The starting design is a 67-residue minibinder that lays two helices against a low molecular weight phosphotyrosine protein phosphatase from Hydroidolina. All structures, and all judgments of whether binding rises, falls or holds, are computed rather than measured.

Target sequence: MVEKSVLFVCLGNICRSTMAEAVFRHIISTRSDLQCWKVDSCGTSYYNNGNDPDYRTLDTLRMHGINSYTHKARQISKLDFDRFKWIFVMDSSNYKTVKSLLPKSSNNNLFLLRFYDPDKEEVNPSIIDPYDNGRDCFELCYQQCLKSINNFLAKEFN

Starting binder sequence: MSAEERAELEEQLEYYQNSLERLERMEKELREALKAGEMDEDDFEDFLAYMRRVANKIEQLEEALAQ

Co-folded model of the target and the binder:
Amino acid sequence: MVEKSVLFVCLGNICRSTMAEAVFRHIISTRSDLQCWKVDSCGTSYYNNGNDPDYRTLDTLRMHGINSYTHKARQISKLDFDRFKWIFVMDSSNYKTVKSLLPKSSNNNLFLLRFYDPDKEEVNPSIIDPYDNGRDCFELCYQQCLKSINNFLAKEFN
Amino acid sequence: MSAEERAELEEQLEYYQNSLERLERMEKELREALKAGEMDEDDFEDFLAYMRRVANKIEQLEEALAQ
């Protein structure tokens, strides 16, 4: 399993984890020192399997110049723990689910993504779930992903 | 409502209608699993709750398009 490998996980794999994946792919595409990353996203549920990201996720990404992101929703599997060194979950519920699936001998780095947010204000910070909310909530989700990912890369891969 | 705004809402509606259609097919399979004792009743209720969220989103989009 390579050090430059990251998996983003939320419940449905159409809003939060796809936002995070797209932002990460965009950032590394502009940095020659960050080449050769394995990047993916998945969900804790199978409810959206095969679906494209939520159109509001894609709209938010497009407003920030990210126009080429595509993904098909999928559920996390045991193979993901062999393939991804860094596993970022969006909230405490995602964390509990993924933690329960980890092999006992696992050496994956499992964290809340907002753990890396320099502006976090709580012990277990979450990426906001925008699903039942409007455009402002999707924008906040984008900003939280952006801040967390930039700080993660600066702290661990600078 | 502008033509652009209407088109965006129509795309969202189609997205969620297709999602609900797929969930309805999954529901049939999951009911068989439940009858066979292969699925936990609480997990099935969680699935139904998610279907209701999708149906509610469709209703909201339909109401917005009717304005």

On binder helix 1, Glu11, Gln12, Tyr15 and Tyr16 meet the target's Asp52 to Arg56 stretch, while Arg22, Leu23, Met26 and Leu30 line the loop carrying target Tyr46 and Tyr47. On helix 2, Phe47 and Tyr50 also contact target Tyr47, Arg53 forms a salt bridge with target Asp132, and Lys57 lies near the like-charged target Arg56. Each variant is compared with the incumbent, the best design so far.

The Q12L/Y16F variant is predicted to bind about as well as the starting design, which stays the incumbent. Leu12 keeps contact with target Arg56 but not Tyr55. Phe16 still rests against target Tyr131 but lacks the hydroxyl that bonded to Asp54 and Arg56, suggesting that those bonds are dispensable or compensated here.

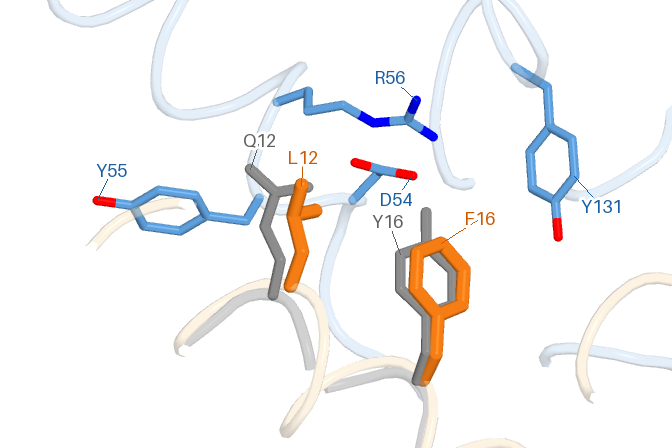
Q12L/Y16F near target Asp54, Tyr55, Arg56 and Tyr131, with old side chains gray, new ones orange and target residues blue. Each close-up shows one of several predicted models, with close polar atoms joined by dashes; the discussion ignores those that don't recur across predictions.

Q12I/V54N yields a looser predicted binder. Ile12 retains target Tyr55 but loses Arg56, and Asn54, like the valine, only grazes target Tyr131. Binder Leu23 also leaves target Tyr47. The cost cannot be assigned to either mutation.

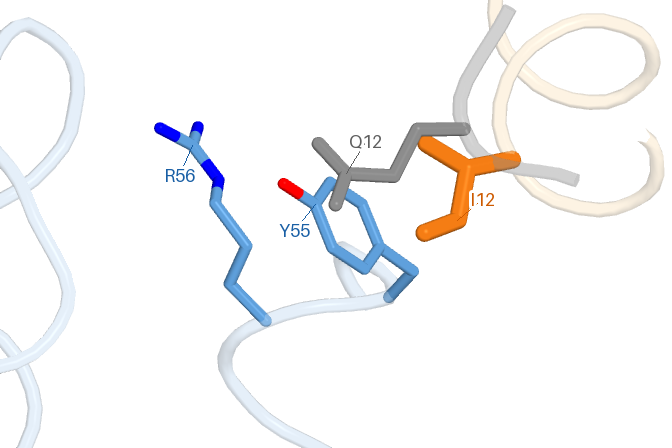
Q12I beside target Tyr55 and Arg56.

For K57R, computed binding is sharply up, and this variant becomes the incumbent. Arg57 remains near the positive charge of target Arg56 but now packs against it. Flat guanidinium groups can stack despite their like charge, which may explain the gain. Binder Met26 adds contact with target Tyr47, although Gln12 and Tyr16 lose target Arg56.

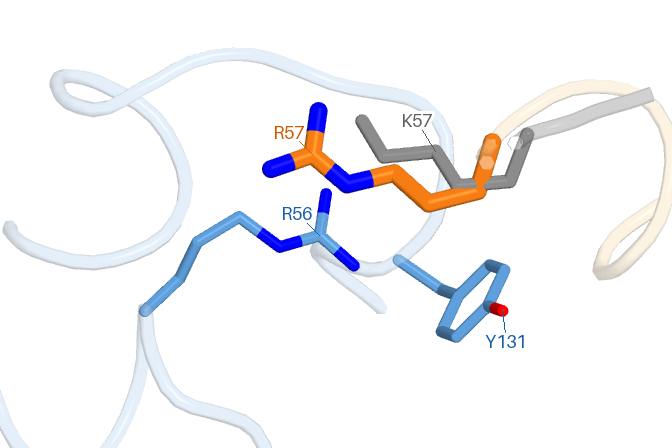
K57R with target Arg56 and Tyr131.

Turning to Q12D/Y16E, the pair greatly hurts predicted binding. Asp12 and Glu16 form salt bridges with target Arg135 and Arg56, respectively, but Glu16 puts a negative charge beside target Asp54, formerly a hydrogen-bond partner. Binder Tyr15 also loses target Asp52. Repulsion and lost packing may outweigh the new ion pairs.

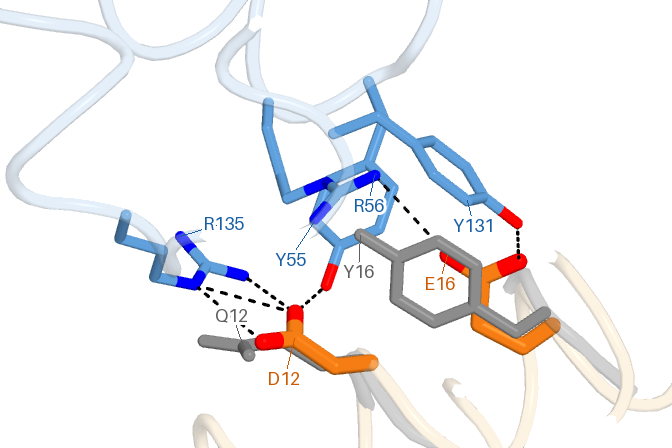
Q12D/Y16E with target Tyr55, Arg56, Tyr131 and Arg135, the old binder overlaid on the new pose.

The Y50F/R53I variant is predicted to be a much weaker binder. Phe50 keeps target Tyr47 but loses Leu11 and the hydrogen bond to Asn48. Ile53 makes no stable contact, whereas the arginine lay against target Tyr131 and paired with Asp129 and Asp132. Either loss could account for the decline.

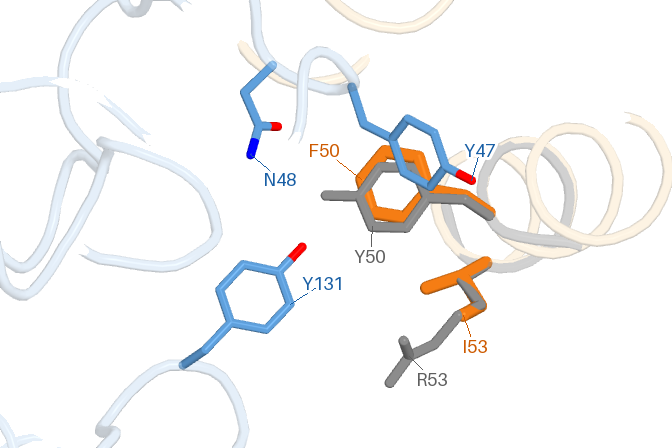
Y50F/R53I with target Tyr47, Asn48 and Tyr131, the old binder overlaid on the new pose.

E11R gives looser binding in the model. Arg11 still lies against target Tyr55 but lacks the glutamate's hydrogen bond to it, a possible source of the cost in this background.

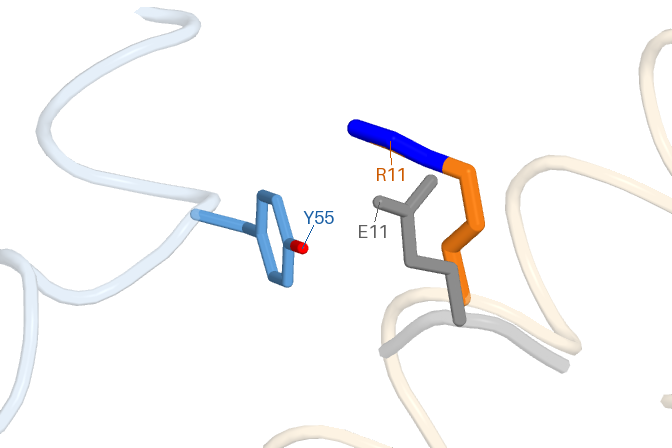
E11R beside target Tyr55.

With S19Y/Y50I, predicted binding is far down, and the complex cannot be modelled reliably. A bulky ring replaces a serine that skimmed target Asn48 and Asn51, and isoleucine replaces the tyrosine that bonded to Asn48. Crowding and lost contacts are plausible causes, but neither can be confirmed.

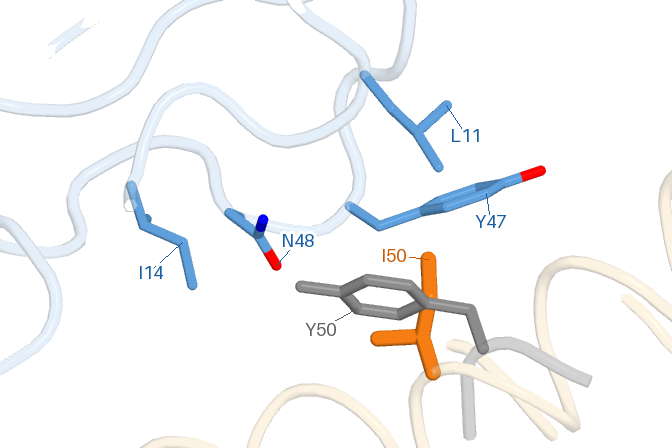
Y50I with target Leu11, Ile14, Tyr47 and Asn48.

The next mutation, Q12T, severely reduces predicted binding. The shorter threonine hardly reaches target Tyr55, and binder Tyr50 loses target Leu11. Its β-branch, like isoleucine's, may suit this helical position poorly, though the local change seems small for so large an effect.

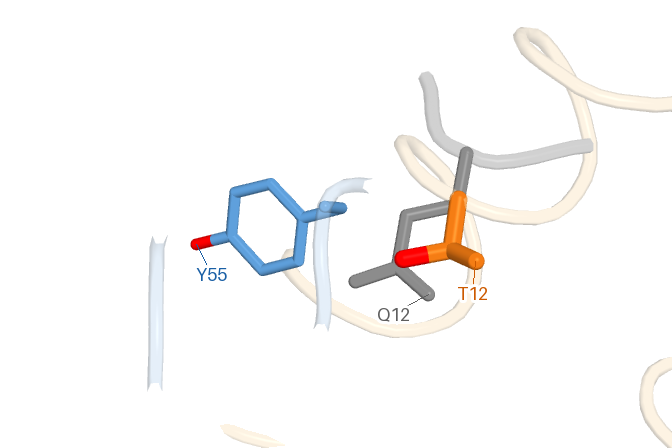
Q12T beside target Tyr55.

The E11I/Q12M variant is also expected to bind much more weakly. Ile11 touches target Tyr55 without the former hydrogen bond, and Met12 reaches both Tyr55 and Arg56. Farther away, binder Met26 loses target Tyr47 and binder Tyr50 loses target Leu11, so the more hydrophobic pair may unsettle the overall fit.

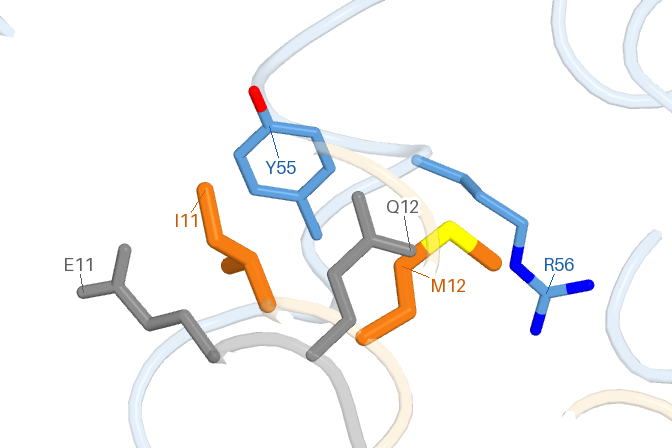
E11I/Q12M beside target Tyr55 and Arg56.

E11R/V54P yields a tighter predicted binder and becomes the incumbent, retaining K57R. Arg11 now only brushes target Tyr55, and Pro54 remains marginal to target Tyr131. However, binder Arg53 gains a backbone hydrogen bond with Tyr131, and Arg57 settles against the same residue. Since E11R alone was unfavorable, the gain points to V54P, at least alongside Arg11. Proline usually disrupts helices, but here it may adjust helix 2 toward the target.

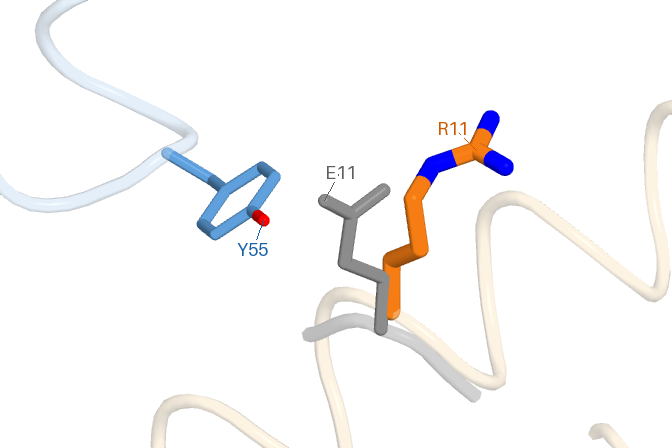
E11R beside target Tyr55.

For R11D, computed binding is flat, and Arg11 stays. Aspartate makes fuller contact with target Tyr55, yet the charge reversal has little effect, suggesting that charge here matters little in this background.

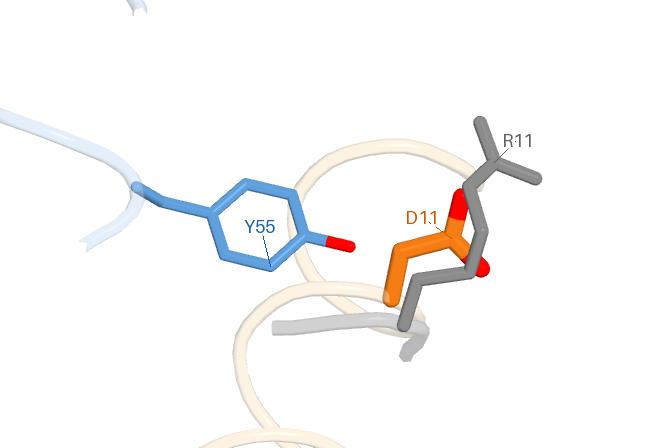
R11D beside target Tyr55.

The combination Y16H/L23N greatly harms predicted binding and leaves no dependable model of the complex. It replaces the tyrosine bonded to target Asp54 and puts a polar amide where leucine met target Tyr47. Weakening two separate patches may be responsible.

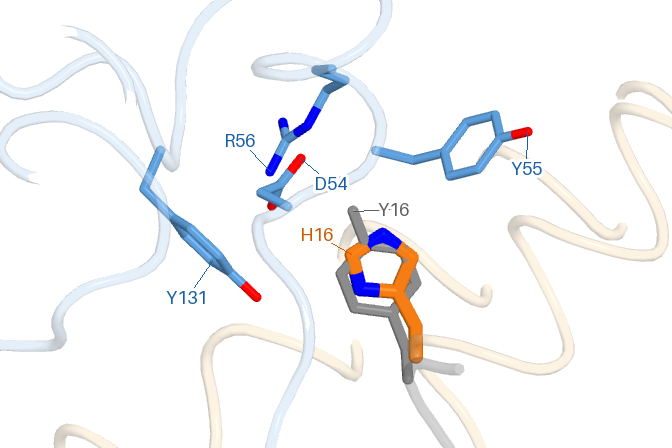
Y16H with target Asp54, Tyr55, Arg56 and Tyr131.

The R22E/L30D variant is indistinguishable from the incumbent in predicted binding and is not kept. Glu22 gives up the hydrogen bond to target Asn51, while Asp30 forms one with target Tyr46, which leucine had scarcely reached. The changes may offset each other, or both may be minor.

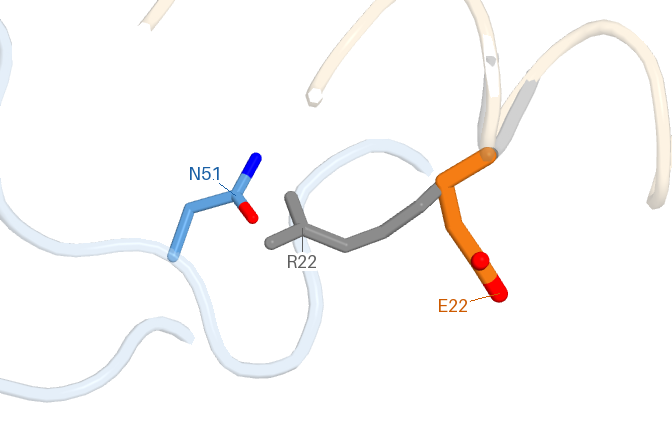
R22E near target Asn51.

M26V/Y50N produces a far looser predicted binder. Val26 preserves contact with target Tyr46, but the small Asn50 holds only target Tyr47, losing Leu11 and Asn48. These losses implicate position 50, although M26V may contribute.

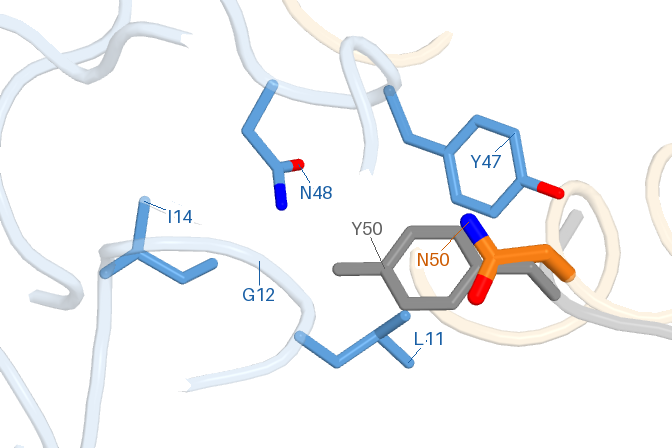
Y50N with target Leu11, Gly12, Ile14, Tyr47 and Asn48.

With L23I, computed binding is down. Isoleucine makes only glancing contact with target Tyr47, against which leucine packed. Because the two are isomers, shape probably matters here as well as hydrophobicity.

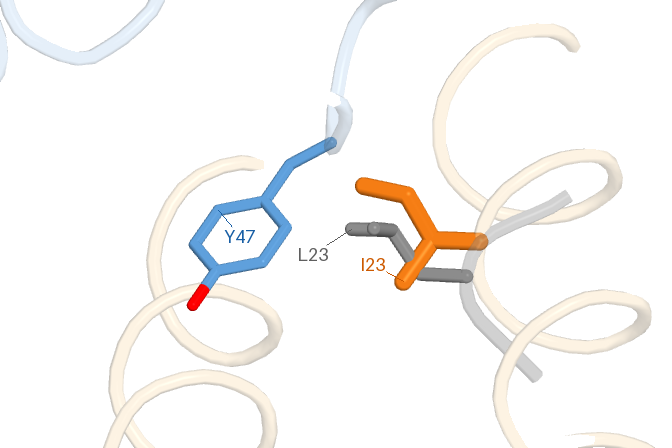
L23I beside target Tyr47.

Y16F/A36S leaves predicted binding essentially unchanged and is not carried forward. Phe16 trades the hydrogen bond with target Asp54 for packing against Arg56 and Tyr131, while position 36 stays off the interface. Binder Glu8 and Arg11 gain salt bridges as Tyr15 loses target Asp52. The hydroxyl at position 16 again appears expendable.

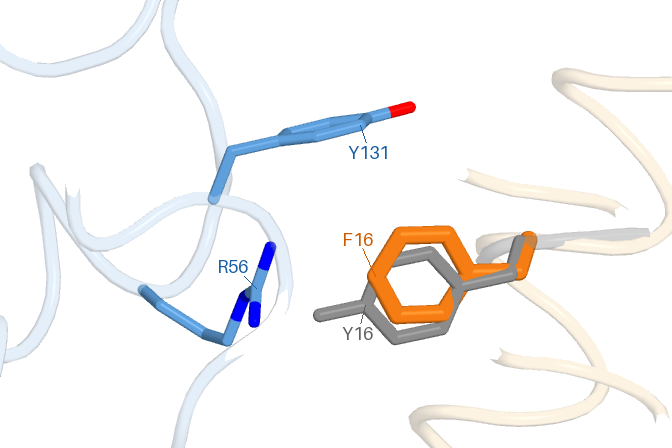
Y16F with target Arg56 and Tyr131, the old binder overlaid on the new pose.

The Y50M variant is predicted to be a weaker binder. Methionine maintains contact with target Leu11 and Tyr47 but loses Asn48, and binder Arg53 loses its backbone hydrogen bond with target Tyr131. Hydrophobic reach alone seems unable to replace the tyrosine's ring and hydroxyl.

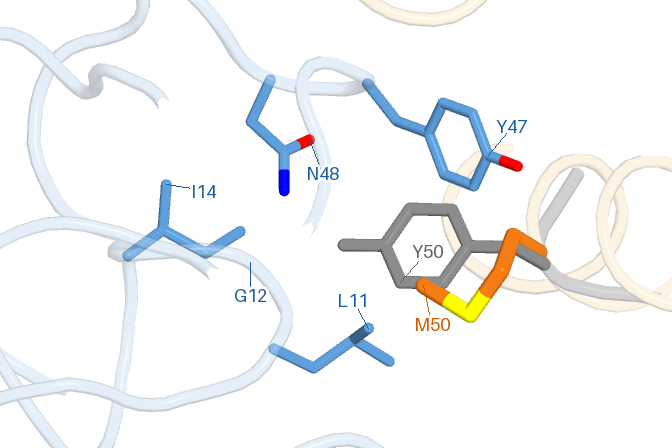
Y50M with target Leu11, Gly12, Ile14, Tyr47 and Asn48.

The best design overall is E11R/V54P/K57R, which has a confidently modelled interface and is predicted to bind far better than the starting design.

Final binder sequence: MSAEERAELERQLEYYQNSLERLERMEKELREALKAGEMDEDDFEDFLAYMRRPANRIEQLEEALAQ

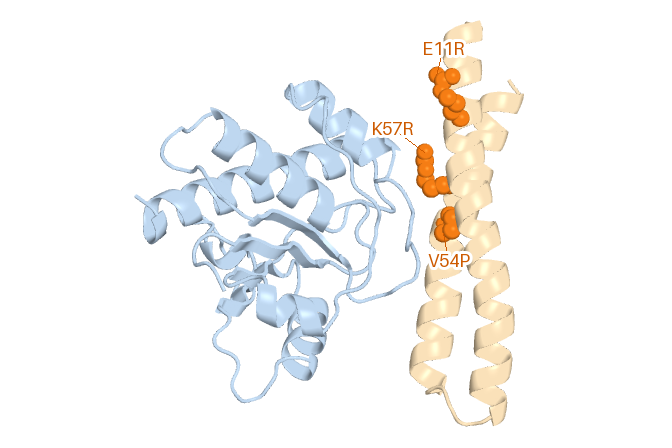
The final complex, with the target pale blue, the binder pale orange and side chains that differ from the start as orange spheres.

On helix 2, the predictions favor tyrosine at binder position 50, spanning target Leu11, Tyr47 and Asn48, and arginine at 57, against target Arg56 and Tyr131. They support keeping Arg53 for the target's acidic Asp129 and Asp132, though it was never changed alone, and proline at 54 in combination with Arg11.

On helix 1, they favor leucine at 23 against target Tyr47, tyrosine or phenylalanine at 16, and glutamine at 12 against target Tyr55, with leucine tolerated there in an early pairing. Binder Tyr15, Met26 and Phe47 complete the interface but were not tested individually. Positions 11, 22 and 30 appear more permissive in the final background. The predictions argue against replacing Tyr50, β-branched residues at 12 or 23, and an acidic pair at 12 and 16, even when that pair creates new salt bridges.